Student: How does an antibody grip a surface where acidic side chains, which need polar partners, lie among greasy ones that favor burial? The target is the molybdopterin synthase sulfur carrier subunit from Rhabditina.

Target sequence: MATPVEIRVRFFGKARELMACEETRATIPNTMSYQELKNLIFHELYIDLESIESACILAVDHTYLSDHSTVSLRPYSEVAIIPPLSGG

Starting Fv: VH: EVQLVQSGPEVKKPGASIKVSCRASGYTFTSGSMTWVRQAPGQGLEWMGWIIPRFGLTNSAQKFQGRVTMTTDTSTSTAYMEVRSLRSDDTAVYYCARRSSSKESSSPFQYWGQGTLVTVSS VL: DIVMTQSPLSLPVTLGQPASISCRSSRGSLDDDVISNLNWFQQRPGQSPRRLIHNVLPDRSGVPDRFSGSGSRTDFTLKISRVEAEDVGVYYCMQTHFQLITFGQGTKVEIK

This is the structural model for those sequences.
């Protein structure tokens, strides 16, 4: 049973352009797998970003996540949505 | 096949509450979200909120915050929506609709319940 | 928050003729690629809504070819190439942004 926490979501590059926004807040479970977080971000909360999902890397509090990660969030943790740089 | 079957029509007095159920079948209940939409007589569609059953996460339109509670029972694949402190302008048909969270299944709002008429009158 | 504005709100049509419904979103205008995530729904009298267009594209399952969507950024159009009697009903555009879901006011299509 995961407890909801309010986090900061930041959009970079193409994600920022698609969302027309640099930062927002969301309430999500404080613990989940990396794949669960990707699904929540790209298919539930911010579906405008679905087209770039495969190219994006997620970071929590300035640490990149990997496919094997268990994501742990605290109140006001930063979740960054980072598409690749051009030429990538 | 995906089906959403809602509870039957109800008549309520002002000040009461109503809990509408939506039983889902034909897909993994926890693989997406459930959205609630209402439609007052002669009016358009109005989004009320959604729930993500896997996490118990909800979001509601500001108009309904404080009066609406959305829950699920994963053992019966059923979503519930409760409106408290009913007023006459809450008279509407209430719909549930499925929103897929998976790229392999149906797209958002492809599947709707049949609607539940709730009449609030003195 | 997004405001979705449909035009016209009432559309009398002639069988066999084309019809067109506009939807304008108040969403931002910063990115040319904001053309997806706009959906169109049809609600026949006494029935639940039915999706016709998913992300500006025709829904492939069960939707007649006479329905098509187009548009980009903030301006979108639903077209019916040849109106049939079964097309009577109310049509809604819908967009999701920042977890919020917003419907247009609806356009009532009637045979005149």
């Amino acid at each position: 049973m995961a407890t909801p926490v309010e986090i900061r979501v930041r959009f970079f590059g193409k994600a920022r352009e698609l969302m027309a926004c640099e930062e927002t807040r969301a309430t999500i479970p404080n613990t989940m797998s990396y794949q669960e977080l990707k699904n929540l971000i790209f298919h539930e909360l911010y579906i405008d970003l679905e087209s770039i999902e495969s190219a994006c890397i997620l970071a929590v509090d300035h640490t990149y996540l990997s496919d094997h990660s268990t994501v742990s969030l605290r109140p006001y943790s930063e979740v960054a949505i980072i598409p690749p740089l051009s030429g990538g | 096949e995906v089906q959403l079957v809602q509870s039957g029509p109800e008549v309520k007095k002002p000040g009461a509450s109503i809990k509408v159920s939506c039983r889902a079948s034909g897909y993994t209940f926890t693989s997406g979200s459930m959205t609630w939409v209402r439609q007052a007589p002669g009016q358009g569609l109005e989004w009320m909120g959604w729930i993500i059953p896997r996490f118990g996460l909800t979001n509601s339109a500001q108009k309904f915050q404080g009066r609406v509670t959305m829950t699920t029972d994963t053992s019966t694949s059923t979503a519930y929506m409760e409106v408290r402190s009913l007023r006459s302008d809450d008279t509407a048909v209430y719909y549930c609709a499925r929103r897929s969270s998976s790229k392999e299944s149906s797209s958002p709002f492809q599947y709707w319940g049949q609607g539940t008429l709730v009449t609030v009158s003195s | 928050d997004i405001v979705m504005t449909q035009s016209p709100l009432s559309l009398p049509v002639t069988l066999g003729q084309p019809a067109s419904i506009s939807c304008r979103s108040s969403r931002g205008s910063l990115d040319d690629d904001v053309i997806s995530n706009l959906n169109w729904f049809q609600q026949r009298p006494g029935q639940s809504p039915r999706r016709l267009i998913h992300n500006v594209l025709p829904d492939r399952s069960g939707v007649p070819d006479r329905f098509s969507g187009s548009g980009s950024r903030t301006d979108f159009t639903l077209k019916i190439s040849r109106v049939e009697a079964e097309d009577v009903g109310v049509y809604y555009c819908m967009q999701t942004h920042f977890q919020l879901i917003t419907f247009g006011q609806g356009t009532k299509v009637e045979i005149k």

Tutor: It has to serve both chemistries at close quarters. Every structure and binding effect we discuss is computed, not measured. Numbering runs sequentially along each chain; binder residues carry VH or VL, and unlabelled residues are the target's.

Student: Take VL p.Arg27Leu + VL p.Gln99Tyr. VL Arg27 forms a salt bridge with Asp48, while VL Gln99 hydrogen-bonds to Leu45 and Tyr46.

Tutor: This variant ranks lower than the start. Neither replacement holds a steady contact, and VL Asn37 loses its hydrogen bond to Asp48. Lost polar pairing probably matters, though either substitution could be responsible.

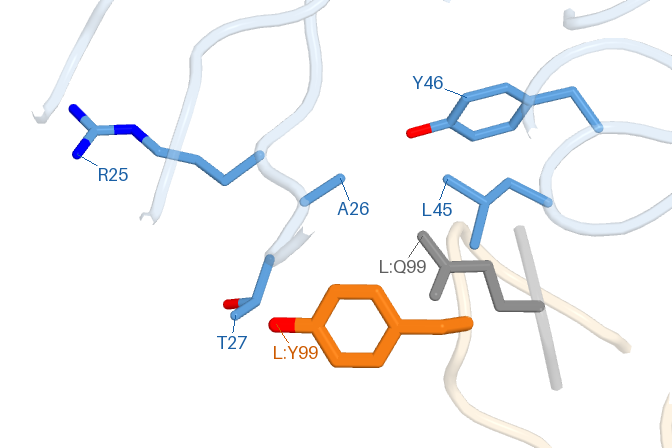
VL p.Gln99Tyr near Leu45 and Tyr46, with the old side chain gray, the new orange and target residues blue. These views use one predicted model apiece and draw its polar contacts as dashes; the text follows the consensus of the predictions, so the two can differ.

Student: What about VL p.Asp33Met, where the aspartate pairs with Lys14?

Tutor: The ranking hardly moves. Methionine finds no lasting partner, and VL Asp31 loses both its Lys14 bridge and its unfavorable closeness to Glu17. Those changes may offset each other.

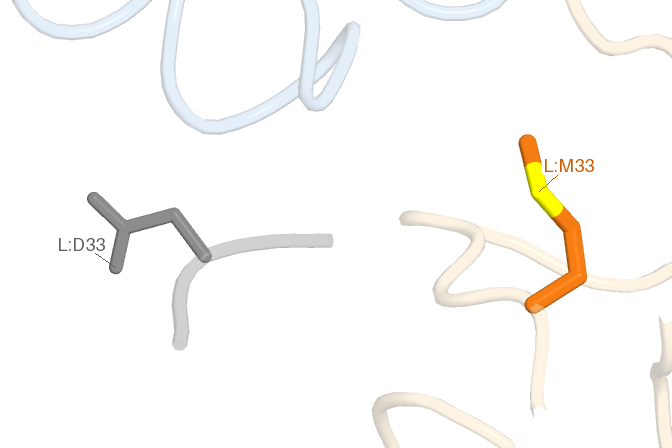
VL p.Asp33Met, with the old binder overlaid on the new pose and no target residue near enough to draw.

Student: And VH p.Ile52Lys + VL p.Thr96Tyr? The old residues rest against Glu44 and Ile47, respectively.

Tutor: That ranks far lower. No reliable complex is predicted, so contacts cannot explain the drop.

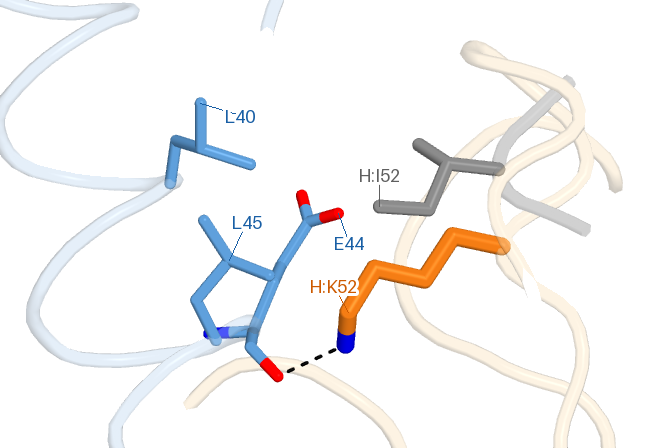
VH p.Ile52Lys with Leu40, Glu44 and Leu45.

Student: Suppose that same neighbor of Glu44 changes alone, as VH p.Ile52Tyr.

Tutor: It comes out about level. Tyrosine lies against Leu40 and Glu44 and hydrogen-bonds to Asn39, but some packing elsewhere disappears. The position apparently has room for a ring.

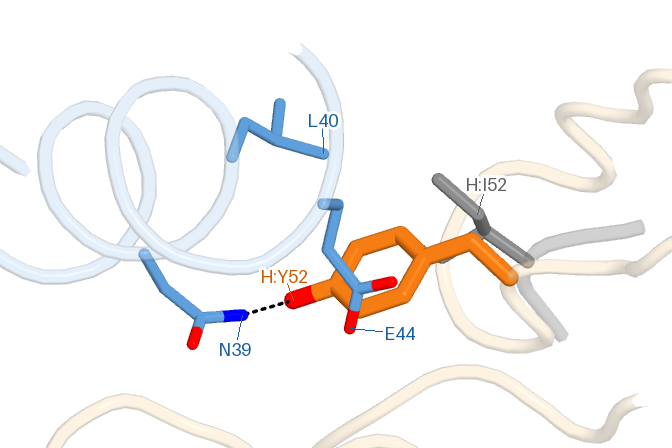
VH p.Ile52Tyr with Asn39, Leu40 and Glu44.

Student: VH Gly32 only grazes Glu44. What does VH p.Gly32Asn do?

Tutor: It leaves the ranking essentially unchanged. Asparagine also just brushes Glu44, suggesting a peripheral position.

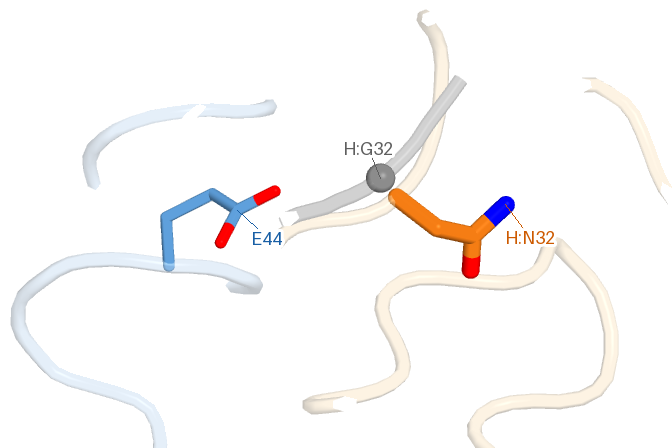
VH p.Gly32Asn beside Glu44.

Student: Next door, VH Ser33 hydrogen-bonds to Glu44. How does VH p.Ser33Leu fare?

Tutor: It ranks much lower, with no trustworthy binding arrangement. Leucine lacks the hydroxyl and may crowd the glutamate.

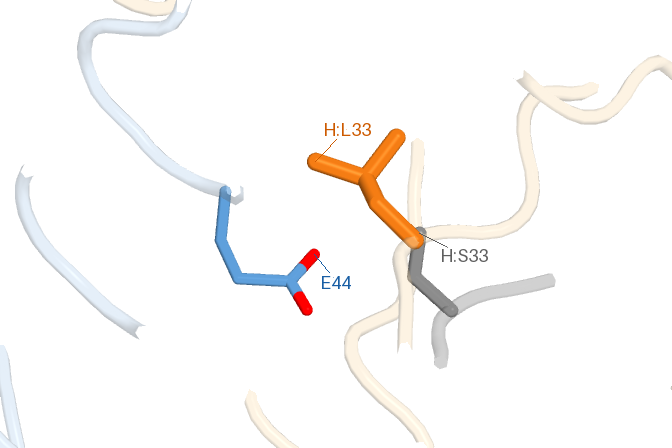
VH p.Ser33Leu beside Glu44.

Student: VH p.Ser33Thr keeps a hydroxyl at that Glu44 contact.

Tutor: It still ranks lower. Threonine only skims His43 and Glu44, without the hydrogen bond. Its extra methyl may spoil the approach, so space looks tight.

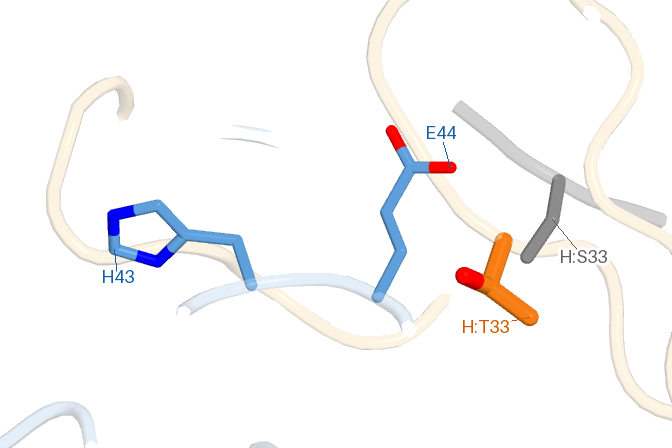
VH p.Ser33Thr with His43 and Glu44.

Student: Consider VH p.Leu57Thr + VL p.Asp33Asn. The leucine covers Ile28, Pro29 and Leu40; the aspartate pairs with Lys14.

Tutor: The pair ranks far lower and yields no dependable pose. Since methionine is tolerated at VL 33, I suspect the loss of hydrophobic cover from VH Leu57, but that substitution is not isolated.

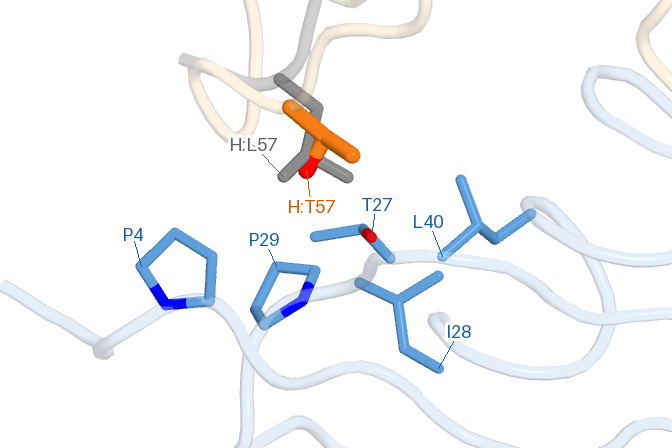
VH p.Leu57Thr with Ile28, Pro29 and Leu40.

Student: What of VH p.Trp50Val + VL p.Thr96Tyr? The tryptophan sits on Leu45, the threonine on Ile47.

Tutor: Together they rank lower. Tyrosine keeps the Ile47 contact, but valine appears too short to reach Leu45, and VH Arg99 loses its bond to the Glu44 backbone. Both variants carrying this tyrosine do poorly, so it may share the blame.

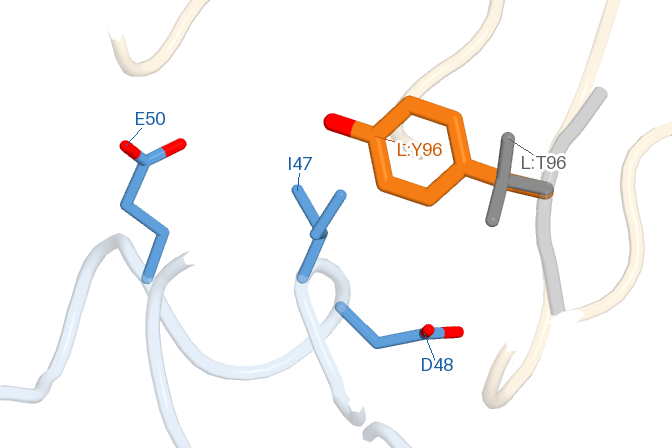
VL p.Thr96Tyr with Ile47, Asp48 and Glu50.

Student: Back at the glycine that brushes Glu44, what about VH p.Gly32His?

Tutor: There is no real change in rank. Histidine scarcely reaches Glu44 either. VH Ser100 and VH Ser101 gain hydrogen bonds while VL contacts are lost, perhaps an even trade.

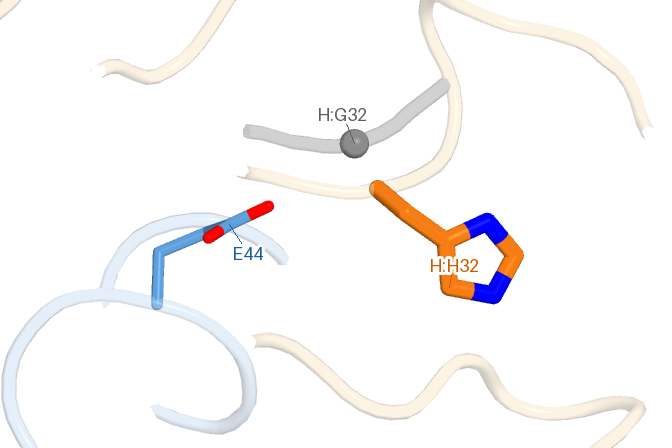
VH p.Gly32His beside Glu44.

Student: VL Phe98 nestles among Phe11, Met19, Cys21, Thr24 and Tyr46. What happens with VL p.Phe98Leu?

Tutor: It ranks higher and becomes the best design so far. Leucine touches the same residues, while VL His97 swaps its hydrogen bond from Asp48 to the Met19 backbone. A smaller, flexible hydrophobe may settle into this pocket more comfortably.

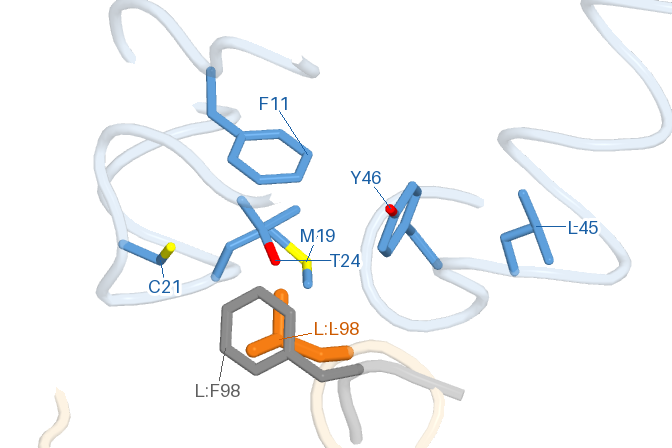
VL p.Phe98Leu among Phe11, Met19, Cys21, Thr24 and Tyr46.

Student: Building on that, take VH p.Arg99Ser + VH p.Ser102Arg. The arginine lies against Glu44 and bonds to its backbone; the serine has no stable partner.

Tutor: This ranks lower. VH Ser99 loses touch with the target, and VH Arg102 lies against Asn39 and His43. The relocated arginine apparently cannot replace the hold on Glu44.

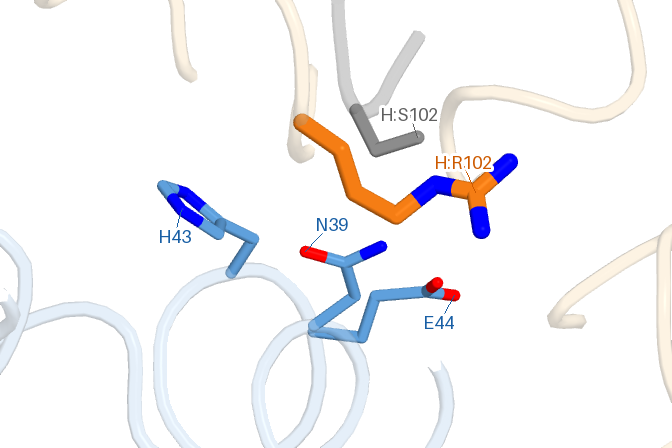
VH p.Ser102Arg with Asn39, His43 and Glu44.

Student: And VH p.Phe55Tyr + VH p.Pro108Ile? The ring contacts Pro29 and Leu40, while the proline makes no steady contact.

Tutor: The combination ranks higher, and both substitutions carry forward. Tyrosine preserves the ring's packing, isoleucine lightly touches Ile47, and VH Ser100 gains a hydrogen bond to Glu44. Replacing proline might let CDR-H3 adjust, but the credit cannot be divided.

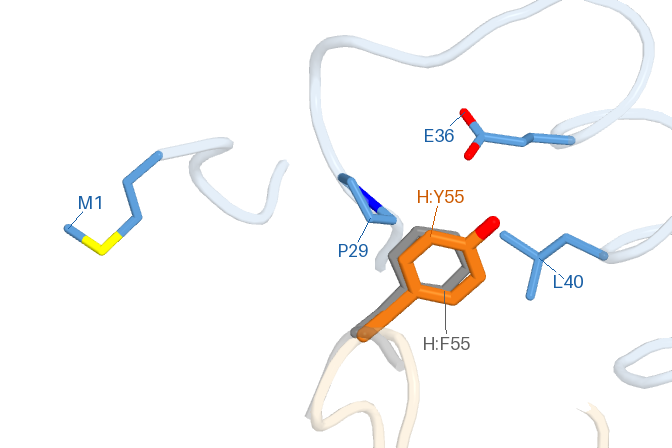
VH p.Phe55Tyr with Pro29, Glu36 and Leu40.

Student: How about VH p.Ser100Asn + VL p.Gly28Met? The serine bonds to Glu44 and the His43 backbone; the glycine has no regular partner.

Tutor: It roughly ties with the best design so far, which stays. Asparagine merely brushes His43, and methionine grazes Ala20. The contacts don't explain why losing those hydrogen bonds costs so little.

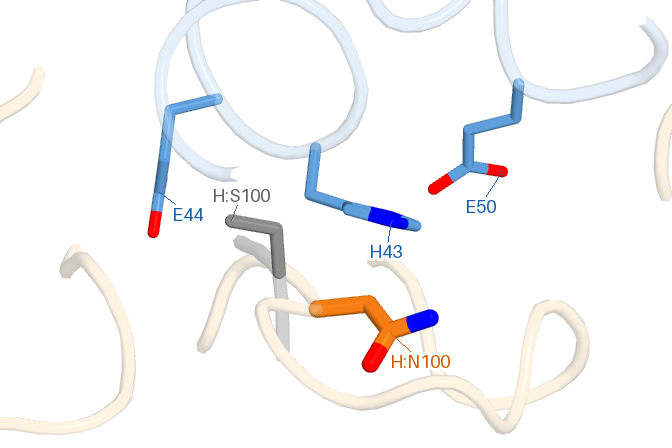
VH p.Ser100Asn with His43, Glu44 and Glu50.

Student: Consider VH p.Arg99His + VL p.Leu98Gln. Here the arginine has both a backbone bond and a salt bridge to Glu44, and the leucine contacts Met19, Cys21, Thr24 and Tyr46.

Tutor: That ranks far lower. Histidine turns to the His43 backbone and Ile47, while VH Ser33 and VH Ser100 lose their Glu44 bonds. Glutamine retains only Met19 and Cys21. An unpaired acid and a polar group in a greasy pocket could both hurt.

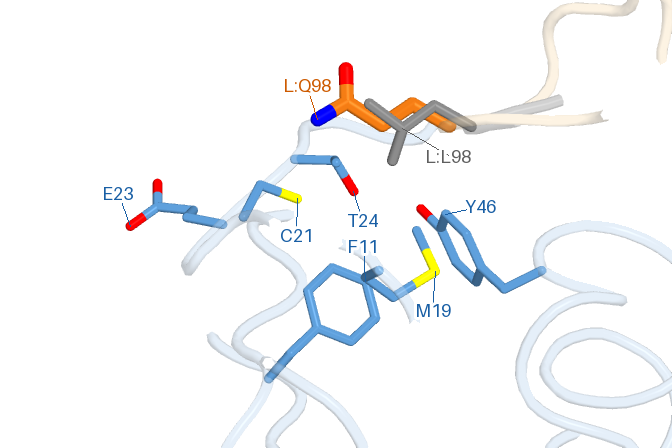
VL p.Leu98Gln with Met19, Cys21, Thr24 and Tyr46.

Student: What about VH p.Ser102Asn + VL p.Gln99Gly? This serine now touches Asn39; the glutamine leans on Leu45 and hydrogen-bonds to Tyr46.

Tutor: It also ranks much lower. Asparagine makes no lasting contact, glycine offers only a backbone bond to Leu45, and VH Arg99 and VH Ser100 lose hydrogen bonds to Glu44. Both variants replacing VL Gln99 decline, suggesting its side chain matters, though neither isolates it.

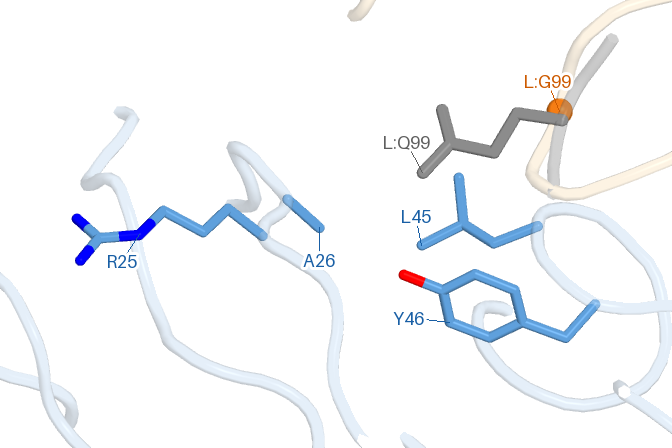
VL p.Gln99Gly with Leu45 and Tyr46.

Student: Now VH p.Ser33Gly + VH p.Arg54Lys. The serine bonds to Glu44; the arginine, initially paired with Glu36, has no steady contact at this stage.

Tutor: This one ranks higher, becoming the best design so far. Glycine bonds to Glu44 through its backbone, and lysine restores the Glu36 bridge, although the bridges from VH Arg99 and VL Arg27 disappear. Glycine fits the idea of a cramped position, but either substitution could supply the gain.

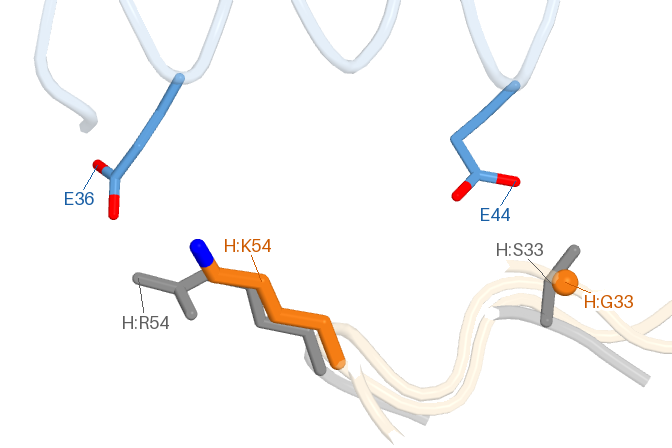
VH p.Ser33Gly + VH p.Arg54Lys with Glu36 and Glu44.

Student: And VL p.Leu30Val + VL p.Thr96Asp? The leucine meets Arg16 and Ala20; the threonine touches Ile47 and hydrogen-bonds to Asp48.

Tutor: It ranks far lower. Valine loses contact, and aspartate keeps Ile47 but drops the Asp48 bond. VH Gly33 and VH Ser100 lose their Glu44 bonds too, although the arginine bridges return. Shorter reach and repulsion from Asp48 are plausible causes.

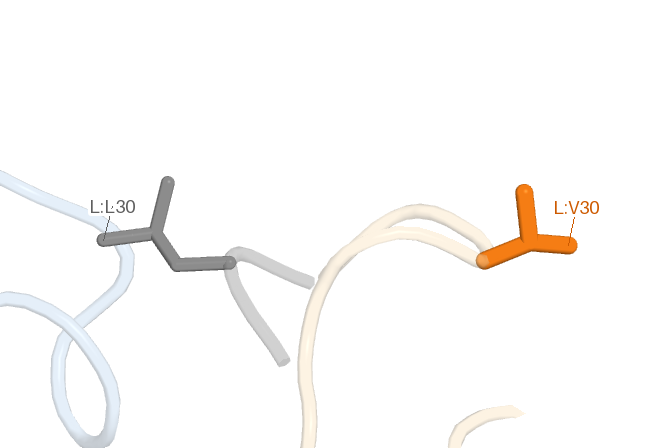
VL p.Leu30Val, with the old binder overlaid on the new pose and no target residue near enough to draw.

Student: Which design comes out on top?

Tutor: The one combining VH p.Ser33Gly + VH p.Arg54Lys + VH p.Phe55Tyr + VH p.Pro108Ile + VL p.Phe98Leu. It ranks far higher than the start, and its interface is predicted with confidence.

Final Fv: VH: EVQLVQSGPEVKKPGASIKVSCRASGYTFTSGGMTWVRQAPGQGLEWMGWIIPKYGLTNSAQKFQGRVTMTTDTSTSTAYMEVRSLRSDDTAVYYCARRSSSKESSSIFQYWGQGTLVTVSS VL: DIVMTQSPLSLPVTLGQPASISCRSSRGSLDDDVISNLNWFQQRPGQSPRRLIHNVLPDRSGVPDRFSGSGSRTDFTLKISRVEAEDVGVYYCMQTHLQLITFGQGTKVEIK

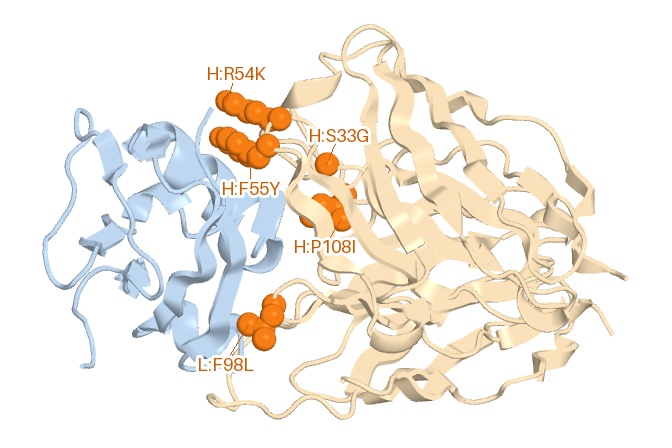
The whole final complex, with the target pale blue, the binder pale orange and side chains differing from the start as orange spheres.

Student: So what does this target want from a binder?

Tutor: The predictions favor hydrogen-bond donors around Glu44, with a tiny residue at VH 33 and arginine at VH 99. They favor hydrophobic cover from VH Trp50 on Leu45, VH Tyr55 and VH Leu57 around Leu40, VL Leu30 on Ala20, and VL Leu98 in the pocket by Met19 and Tyr46. Polar partners complete the fit: VH Lys54 for Glu36, VL Gln99 for Tyr46, and VL Asn37 and VL Thr96 for Asp48.

VH 32 and VL 33 look more permissive, and extra salt bridges do not guarantee a higher rank. The clearest thing to avoid is bulk at VH 33. On evidence from paired substitutions, the predictions also disfavor replacing VH Arg99 or VL Gln99, trimming VH Trp50, VH Leu57 or VL Leu30, making VL 98 polar, and putting an acid beside Asp48.